Nanobody edits at the surface of the sulfurtransferase TusA

Target, TusA from Burkholderiales: MEFQKEVDASGLNCPLPILRAKKALAEMQSGEVLHIIATDPGSARDFSAFAKQTGNELIESREEGKTFHFLMRRR

Starting nanobody (VHH): EVQLVESGGGLVQPGGSLTLSCAASGFPIRLSVPAWYRQAPGKKRELVAFIDTDGDTFYMDSVKGRFTISRDNAKNSVYLQMNSLRAEDTAVYYCAATKEPTELESWGQGTLVTVSS

The predicted pose of the binder on its target:
């Protein structure tokens, strides 16, 4: 899936991946997609909650080994 | 020297309330992103809540509506008000602070919260 912006938060522990994603989404227009890369073990739960609380859409949540990949659409 | 010291943990009945406190020294809490984490026995540490420098808050789904994070910049402190406590909230609770958007993280020693009848 195409995305307009990417945040590589690998190696960062919570809440840093969320904070980086929040900053990136604030710079995007509605409907644009952010790709987020994270390695923090709680990332899937955190980004699911973040999307729900902010109204952004979590399009994809995928884990490859220790790496998580998320696609989130700016509301 | 950067330090965070948690307090306020204890034994409480289901449905009860506790207030956790986190006193920061060596840096101004207003310039950081304080967060509360918890770790139950045999579980991974999980993010509970944070408050960013703009004052925006975030809560994990299982505690939203029951827990409130706040800060007092004059006392250089962060609080977690925990209401409607459940057995699954039993954990060691940790305070941490990071400088947004940096990776610098300071970590407290933890305070035990036990929710049991």
């Amino acid at each position: 899936m195409e995305f307009q912006k990417e945040v590589d938060a690998s190696g960062l522990n919570c809440p840093l991946p969320i904070l980086r994603a929040k900053k990136a989404l604030a710079e995007m227009q509605s409907g644009e997609v952010l790709h987020i890369i994270a390695t923090d073990p709680g990332s899937a739960r955190d980004f699911s909650a973040f999307a729900k609380q902010t109204g952004n859409e979590l399009i994809e949540s995928r884990e490859e080994g220790k790496t998580f990949h998320f696609l989130m659409r700016r509301r | 020297e950067v330090q965070l010291v948690e307090s306020g943990g204890g034994l409480v009945q289901p449905g009860g309330s506790l207030t956790l406190s986190c006193a920061a020294s060596g840096f101004p809490i207003r310039l950081s992103v304080p967060a509360w984490y918890r770790q139950a026995p045999g579980k991974k540490r999980e993010l509970v809540a944070f408050i960013d420098t703009d004052g925006d808050t975030f809560y994990m789904d299982s505690v939203k509506g029951r827990f409130t994070i706040s800060r007092d910049n004059a006392k250089n402190s962060v609080y977690l008000q925990m209401n409607s406590l459940r057995a699954e909230d039993t954990a060691v609770y940790y305070c941490a602070a990071t400088k947004e958007p940096t990776e610098l993280e300071s970590w407290g020693q933890g305070t035990l919260v036990t929710v049991s009848s």

The site on the target has three parts: a loop carrying L12 to P15, a helical stretch with hydrophobic L16, I18 and L19 and basic R20, K22 and K23, and another helical stretch from R45 to Q53. Structures and outcomes alike are computed rather than measured, so every statement about binding is a prediction from a modeled interface.

Numbering runs sequentially along each chain and follows no antibody scheme. All edits are in the binder, and target residues are marked as such, since both chains have an F50. Each step is made on, and compared with, the best design so far, initially the starting nanobody.

1. What does F50R in CDR2 do? Result: It is expected to reduce affinity greatly, and the starting design stays. The binder's F50 lies against target P15, I18 and L19, whereas the arginine variant cannot be placed with confidence. A charged group is probably a poor partner for this nonpolar patch.

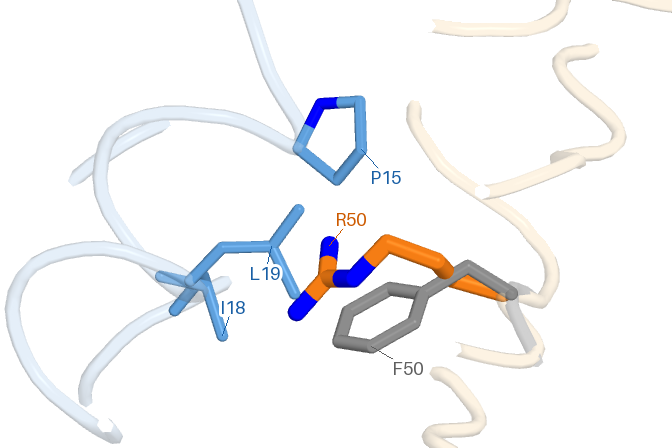
F50R, laid onto the earlier design's pose, with the old side chain gray, the new one orange and target P15, I18 and L19 blue. Dashes in these pictures mark polar contacts in a single prediction; the text counts only contacts that most of the models share.

2. How does E105Q in CDR3 fare? Result: The edit is expected to enhance affinity and is carried forward. Glutamate only grazes target C14, while glutamine hydrogen-bonds to its backbone, and binder E103 gains a salt bridge with target R20. An amide can donate a hydrogen bond where a carboxylate cannot, which may suit this loop.

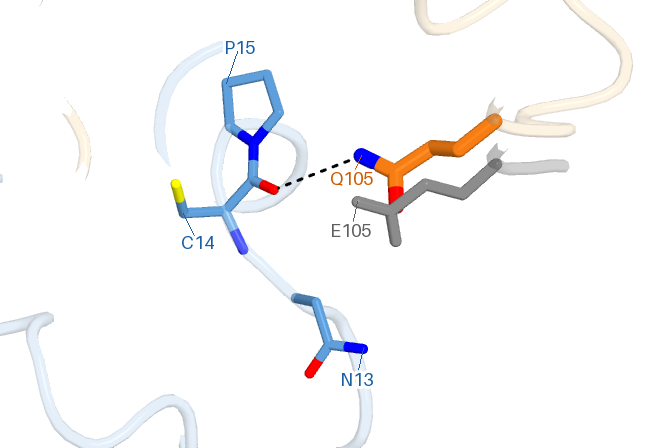
E105Q beside target N13, C14 and P15.

3. What happens with F50V? Result: Reduced affinity is expected, so phenylalanine stays. Of the ring's three target partners, P15, I18 and L19, valine reaches only P15. Binder D52 gains packing against target K22, but the smaller hydrophobic side chain seems to leave too much of the patch uncovered.

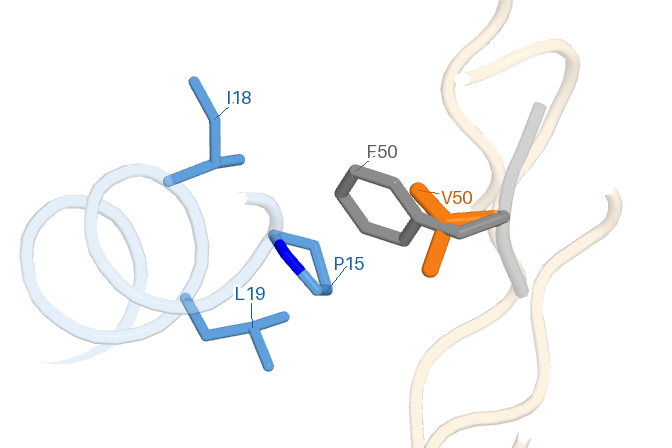
F50V with target P15, I18 and L19.

4. What is the effect of F58K in CDR2? Result: A large reduction in affinity is expected, and the edit is dropped. In the best design so far, binder F58 rests on target F50. With lysine there is no reliable model of the complex, perhaps because a charge is costly to bury beside that aromatic ring.

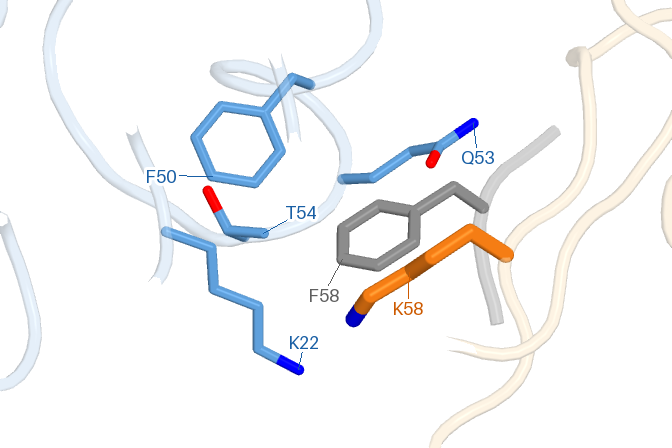
F58K near target K22, F50, Q53 and T54.

5. How does the design respond to D52W in CDR2? Result: This step is expected to reduce affinity and is not kept. Aspartate forms a salt bridge with target K22, and the tryptophan variant's placement is uncertain. The lost charge, the added bulk or both could be responsible.

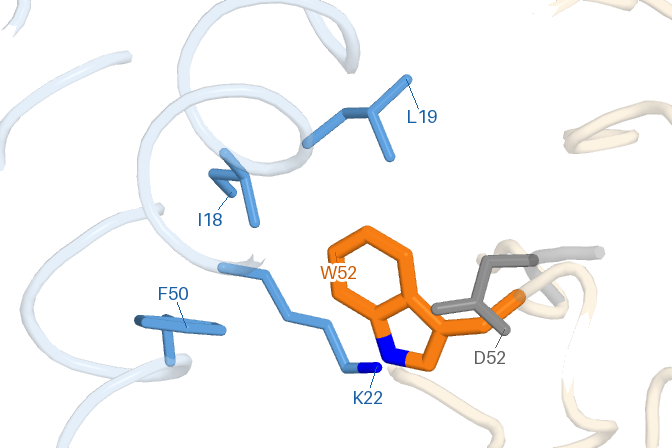
D52W with target I18, L19, K22 and F50.

6. What about D54P in the same loop? Result: Affinity is expected to stay about the same, and D54 is retained. Aspartate pairs with target K22, while proline makes no lasting contact with the target. This salt bridge appears dispensable, possibly because binder D52 and D56 pair with the same lysine.

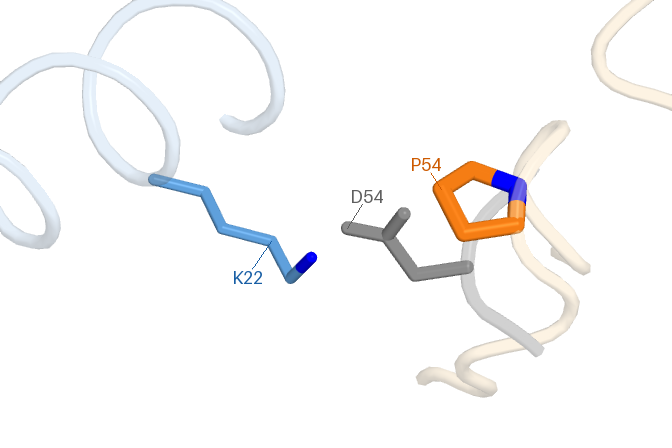
D54P and target K22.

7. What does D56I in CDR2 do? Result: It is expected to reduce affinity, so aspartate stays. D56 both lies against target K22 and forms a salt bridge with it. Isoleucine finds no consistent partner, which suggests that it gives up both interactions with nothing in return.

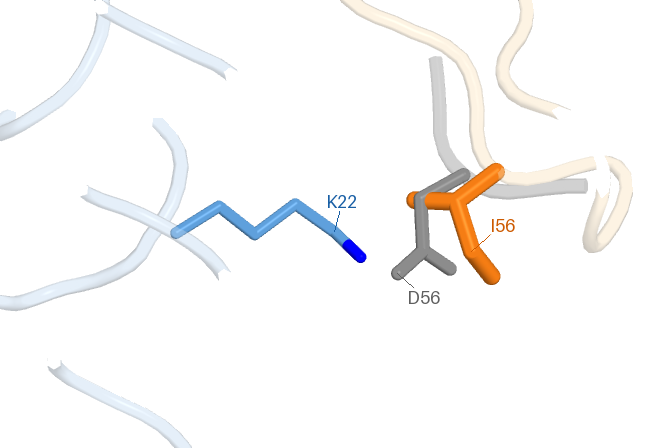
D56I and target K22.

8. How does F58G fare? Result: Affinity is expected to fall sharply, and the edit is set aside. Glycine removes the side chain that meets target F50, and the variant has no dependable binding position. An unfilled space or a more flexible backbone could account for this.

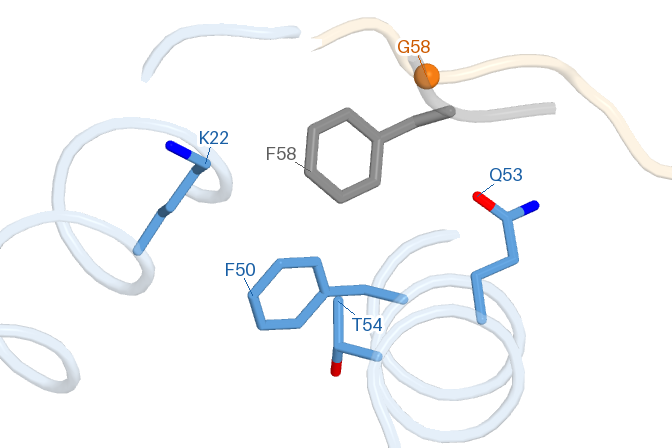
F58G near target K22, F50, Q53 and T54.

9. What follows from T98F in CDR3? Result: The edit is expected to reduce affinity and is dropped. Threonine sits against target L16, but with phenylalanine the complex cannot be modeled confidently. Although leucine is a reasonable partner for a ring, there may be too little room for one here.

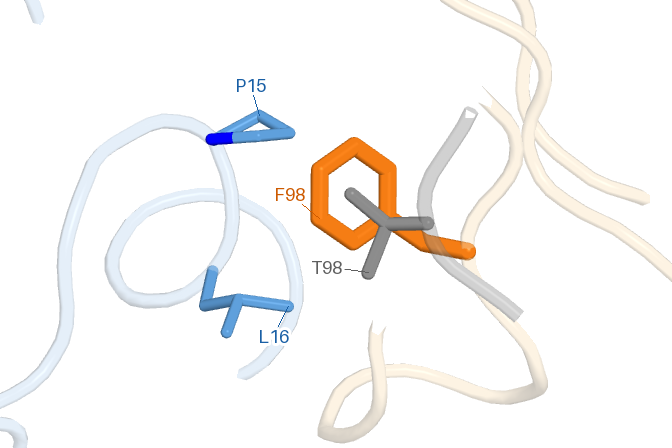
T98F beside target P15 and L16.

10. What happens with D56Y? Result: Little change in affinity is expected, and the best design so far keeps D56. Tyrosine gives up the salt bridge but still lies along target K22, and it also reaches target F50 and T54. Elsewhere, binder L47 loses contact with target C14. The wider packing, which isoleucine does not achieve, may offset these losses.

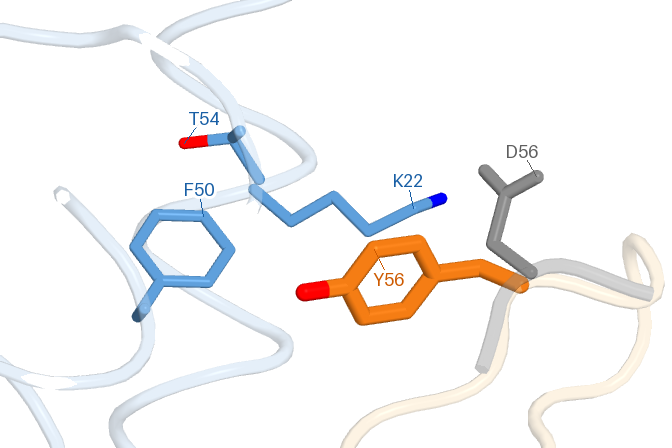
D56Y with target K22, F50 and T54.

11. What is the effect of T98S? Result: Reduced affinity is expected, so threonine stays. Where threonine presses on target L16, serine only brushes target P15 and L16. The salt bridge from binder E103 to target R20 and the hydrogen bond from binder Q105 to target C14 also disappear. Threonine's extra methyl group may therefore help to seat CDR3 as a whole.

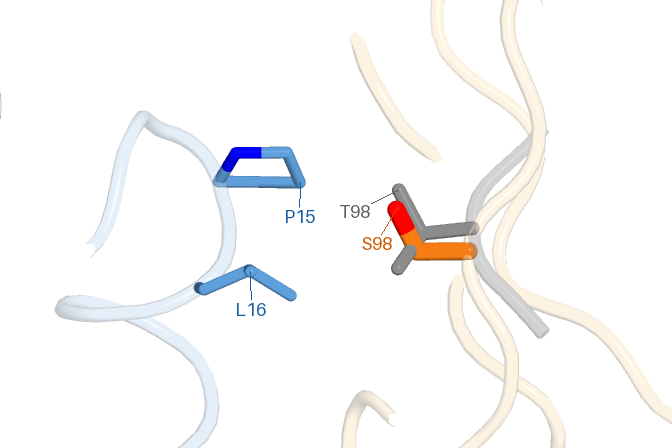
T98S beside target P15 and L16.

12. What does F58S do? Result: It is expected to reduce affinity greatly and is not kept. A small polar side chain replaces the ring that touches target F50, and no trustworthy arrangement of the two chains emerges. As with lysine and glycine, the loss of hydrophobic packing is a likely cause.

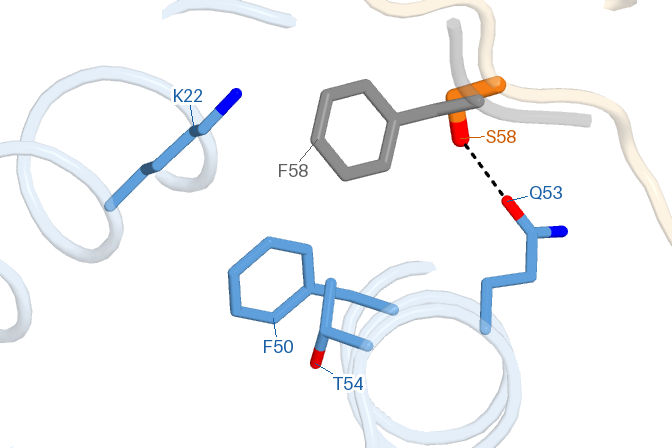
F58S near target K22, F50, Q53 and T54.

13. How does F58L fare? Result: It is expected to enhance affinity greatly and joins E105Q in the best design so far. Phenylalanine contacts only target F50, whereas leucine fits among target I18, A49, F50 and Q53. Binder V33 also gains contact with target P15. Leucine stays hydrophobic, and its branched shape probably fits between the helical stretches better than a flat ring does.

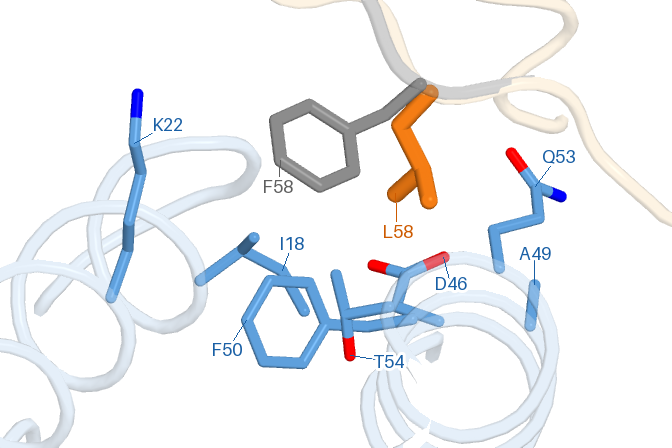
F58L with target I18, K22, D46, A49, F50, Q53 and T54.

14. What happens with K99D in CDR3? Result: Enhanced affinity is expected, and the edit is carried forward with F58L/E105Q. Neither lysine nor aspartate touches the target consistently, so contacts do not explain the gain. One possibility is that a negative charge is more favorable at long range to target R20, K22 and K23.

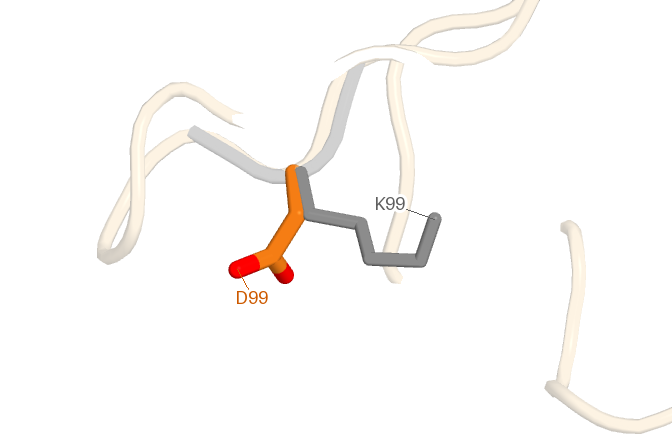
K99D, with no target residue close enough to be drawn.

15. What follows from D56S? Result: This step is expected to reduce affinity, and aspartate remains. The salt bridge with target K22 becomes a hydrogen bond. A small neutral side chain seems unable to replace the charge pair, since it lacks the extra packing that tyrosine supplies.

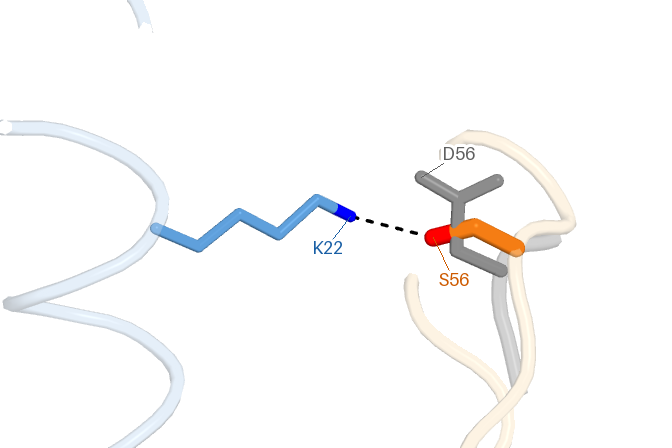
D56S and target K22.

16. How does the design respond to E103W in CDR3? Result: A large reduction in affinity is expected, and the edit is dropped. Both side chains lie against target L12 and L16, but tryptophan lacks the salt bridge with target R20. In the framework, binder M60 also loses contact with target D46. This step alone cannot separate the lost charge from the added bulk.

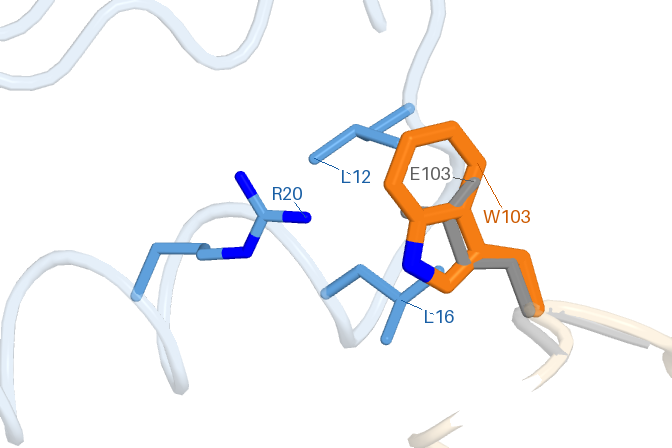
E103W with target L12, L16 and R20.

17. What does V33N in CDR1 do? Result: It is expected to reduce affinity sharply, so valine stays. Both residues touch target L19, though binder E100 loses its own packing on that leucine. Asparagine probably pays for shedding water beside a nonpolar side chain that offers no hydrogen bonds in return.

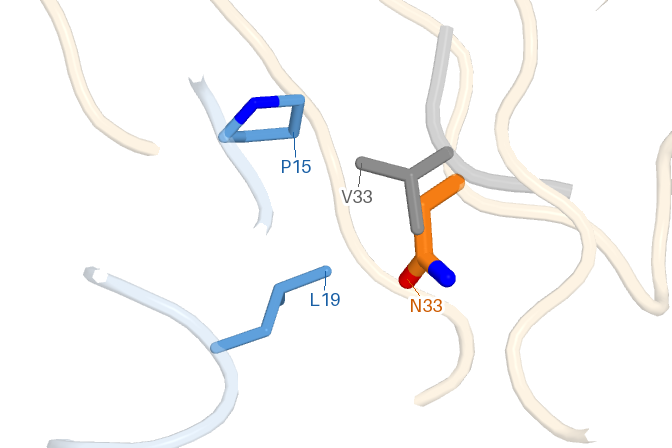
V33N beside target P15 and L19.

18. What is the effect of E103A? Result: Affinity is expected to be about unchanged, and E103 is retained. Glutamate's packing on target L12 and L16 and its salt bridge with target R20 give way to a faint touch on L16. Since these losses cost so little, the outcome in step 16 more likely reflects tryptophan's bulk than the missing charge.

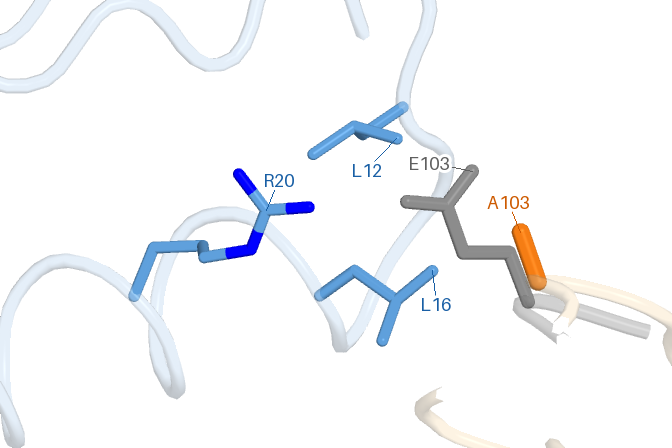
E103A with target L12, L16 and R20.

19. What happens with Q105K? Result: The edit is expected to reduce affinity, and glutamine stays. Lysine keeps the hydrogen bond to the backbone of target C14, so the local contacts do not explain the decline. Binder M60 loses contact with target D46, which may reflect a shift in how the nanobody sits.

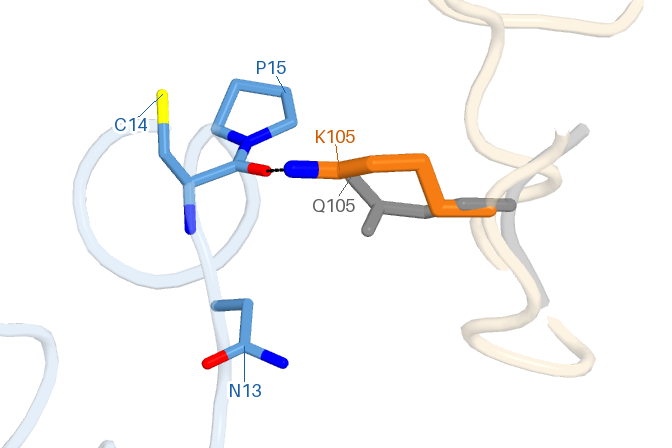
Q105K beside target N13, C14 and P15.

The best design overall carries F58L/K99D/E105Q. Its interface is modeled with confidence, and together the edits are expected to enhance affinity greatly over the start.

Final nanobody: EVQLVESGGGLVQPGGSLTLSCAASGFPIRLSVPAWYRQAPGKKRELVAFIDTDGDTLYMDSVKGRFTISRDNAKNSVYLQMNSLRAEDTAVYYCAATDEPTELQSWGQGTLVTVSS

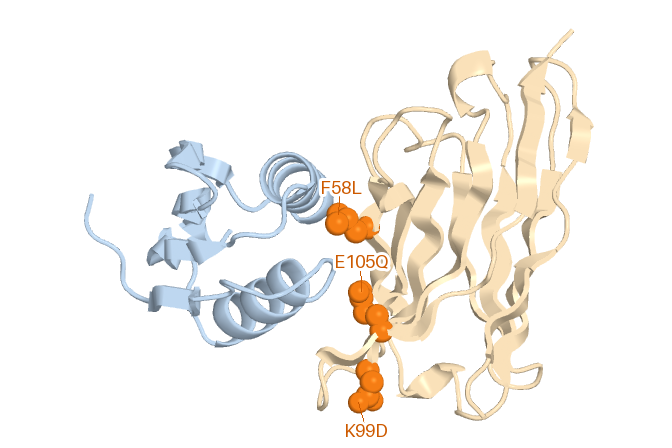
The whole final complex, with the target pale blue, the binder pale orange and the side chains of F58L/K99D/E105Q as orange spheres.

What does this target want from a binder? The predictions favor a closely fitted hydrophobic center. That means leucine at binder position 58 among target I18, A49, F50 and Q53, phenylalanine at binder position 50 across target P15, I18 and L19, and valine at binder position 33 against target L19. At binder position 98, threonine suits target L16 better than either the smaller serine or the larger phenylalanine.

Around that center, they favor aspartates at binder positions 52 and 56 facing target K22, with tyrosine a comparable option at 56. Neutral glutamine is preferred at binder position 105 for the backbone of target C14, and aspartate over lysine at binder position 99, despite the lack of a steady contact. Binder D54 and E103 form salt bridges that each appear dispensable, so a contact in a model need not be an important one.

The predictions disfavor a positive charge at binder positions 50, 58, 99 and 105, undersized side chains at 50, 58 and 98, a polar amide at 33, isoleucine or serine at 56, and bulky rings at 52, 98 and 103.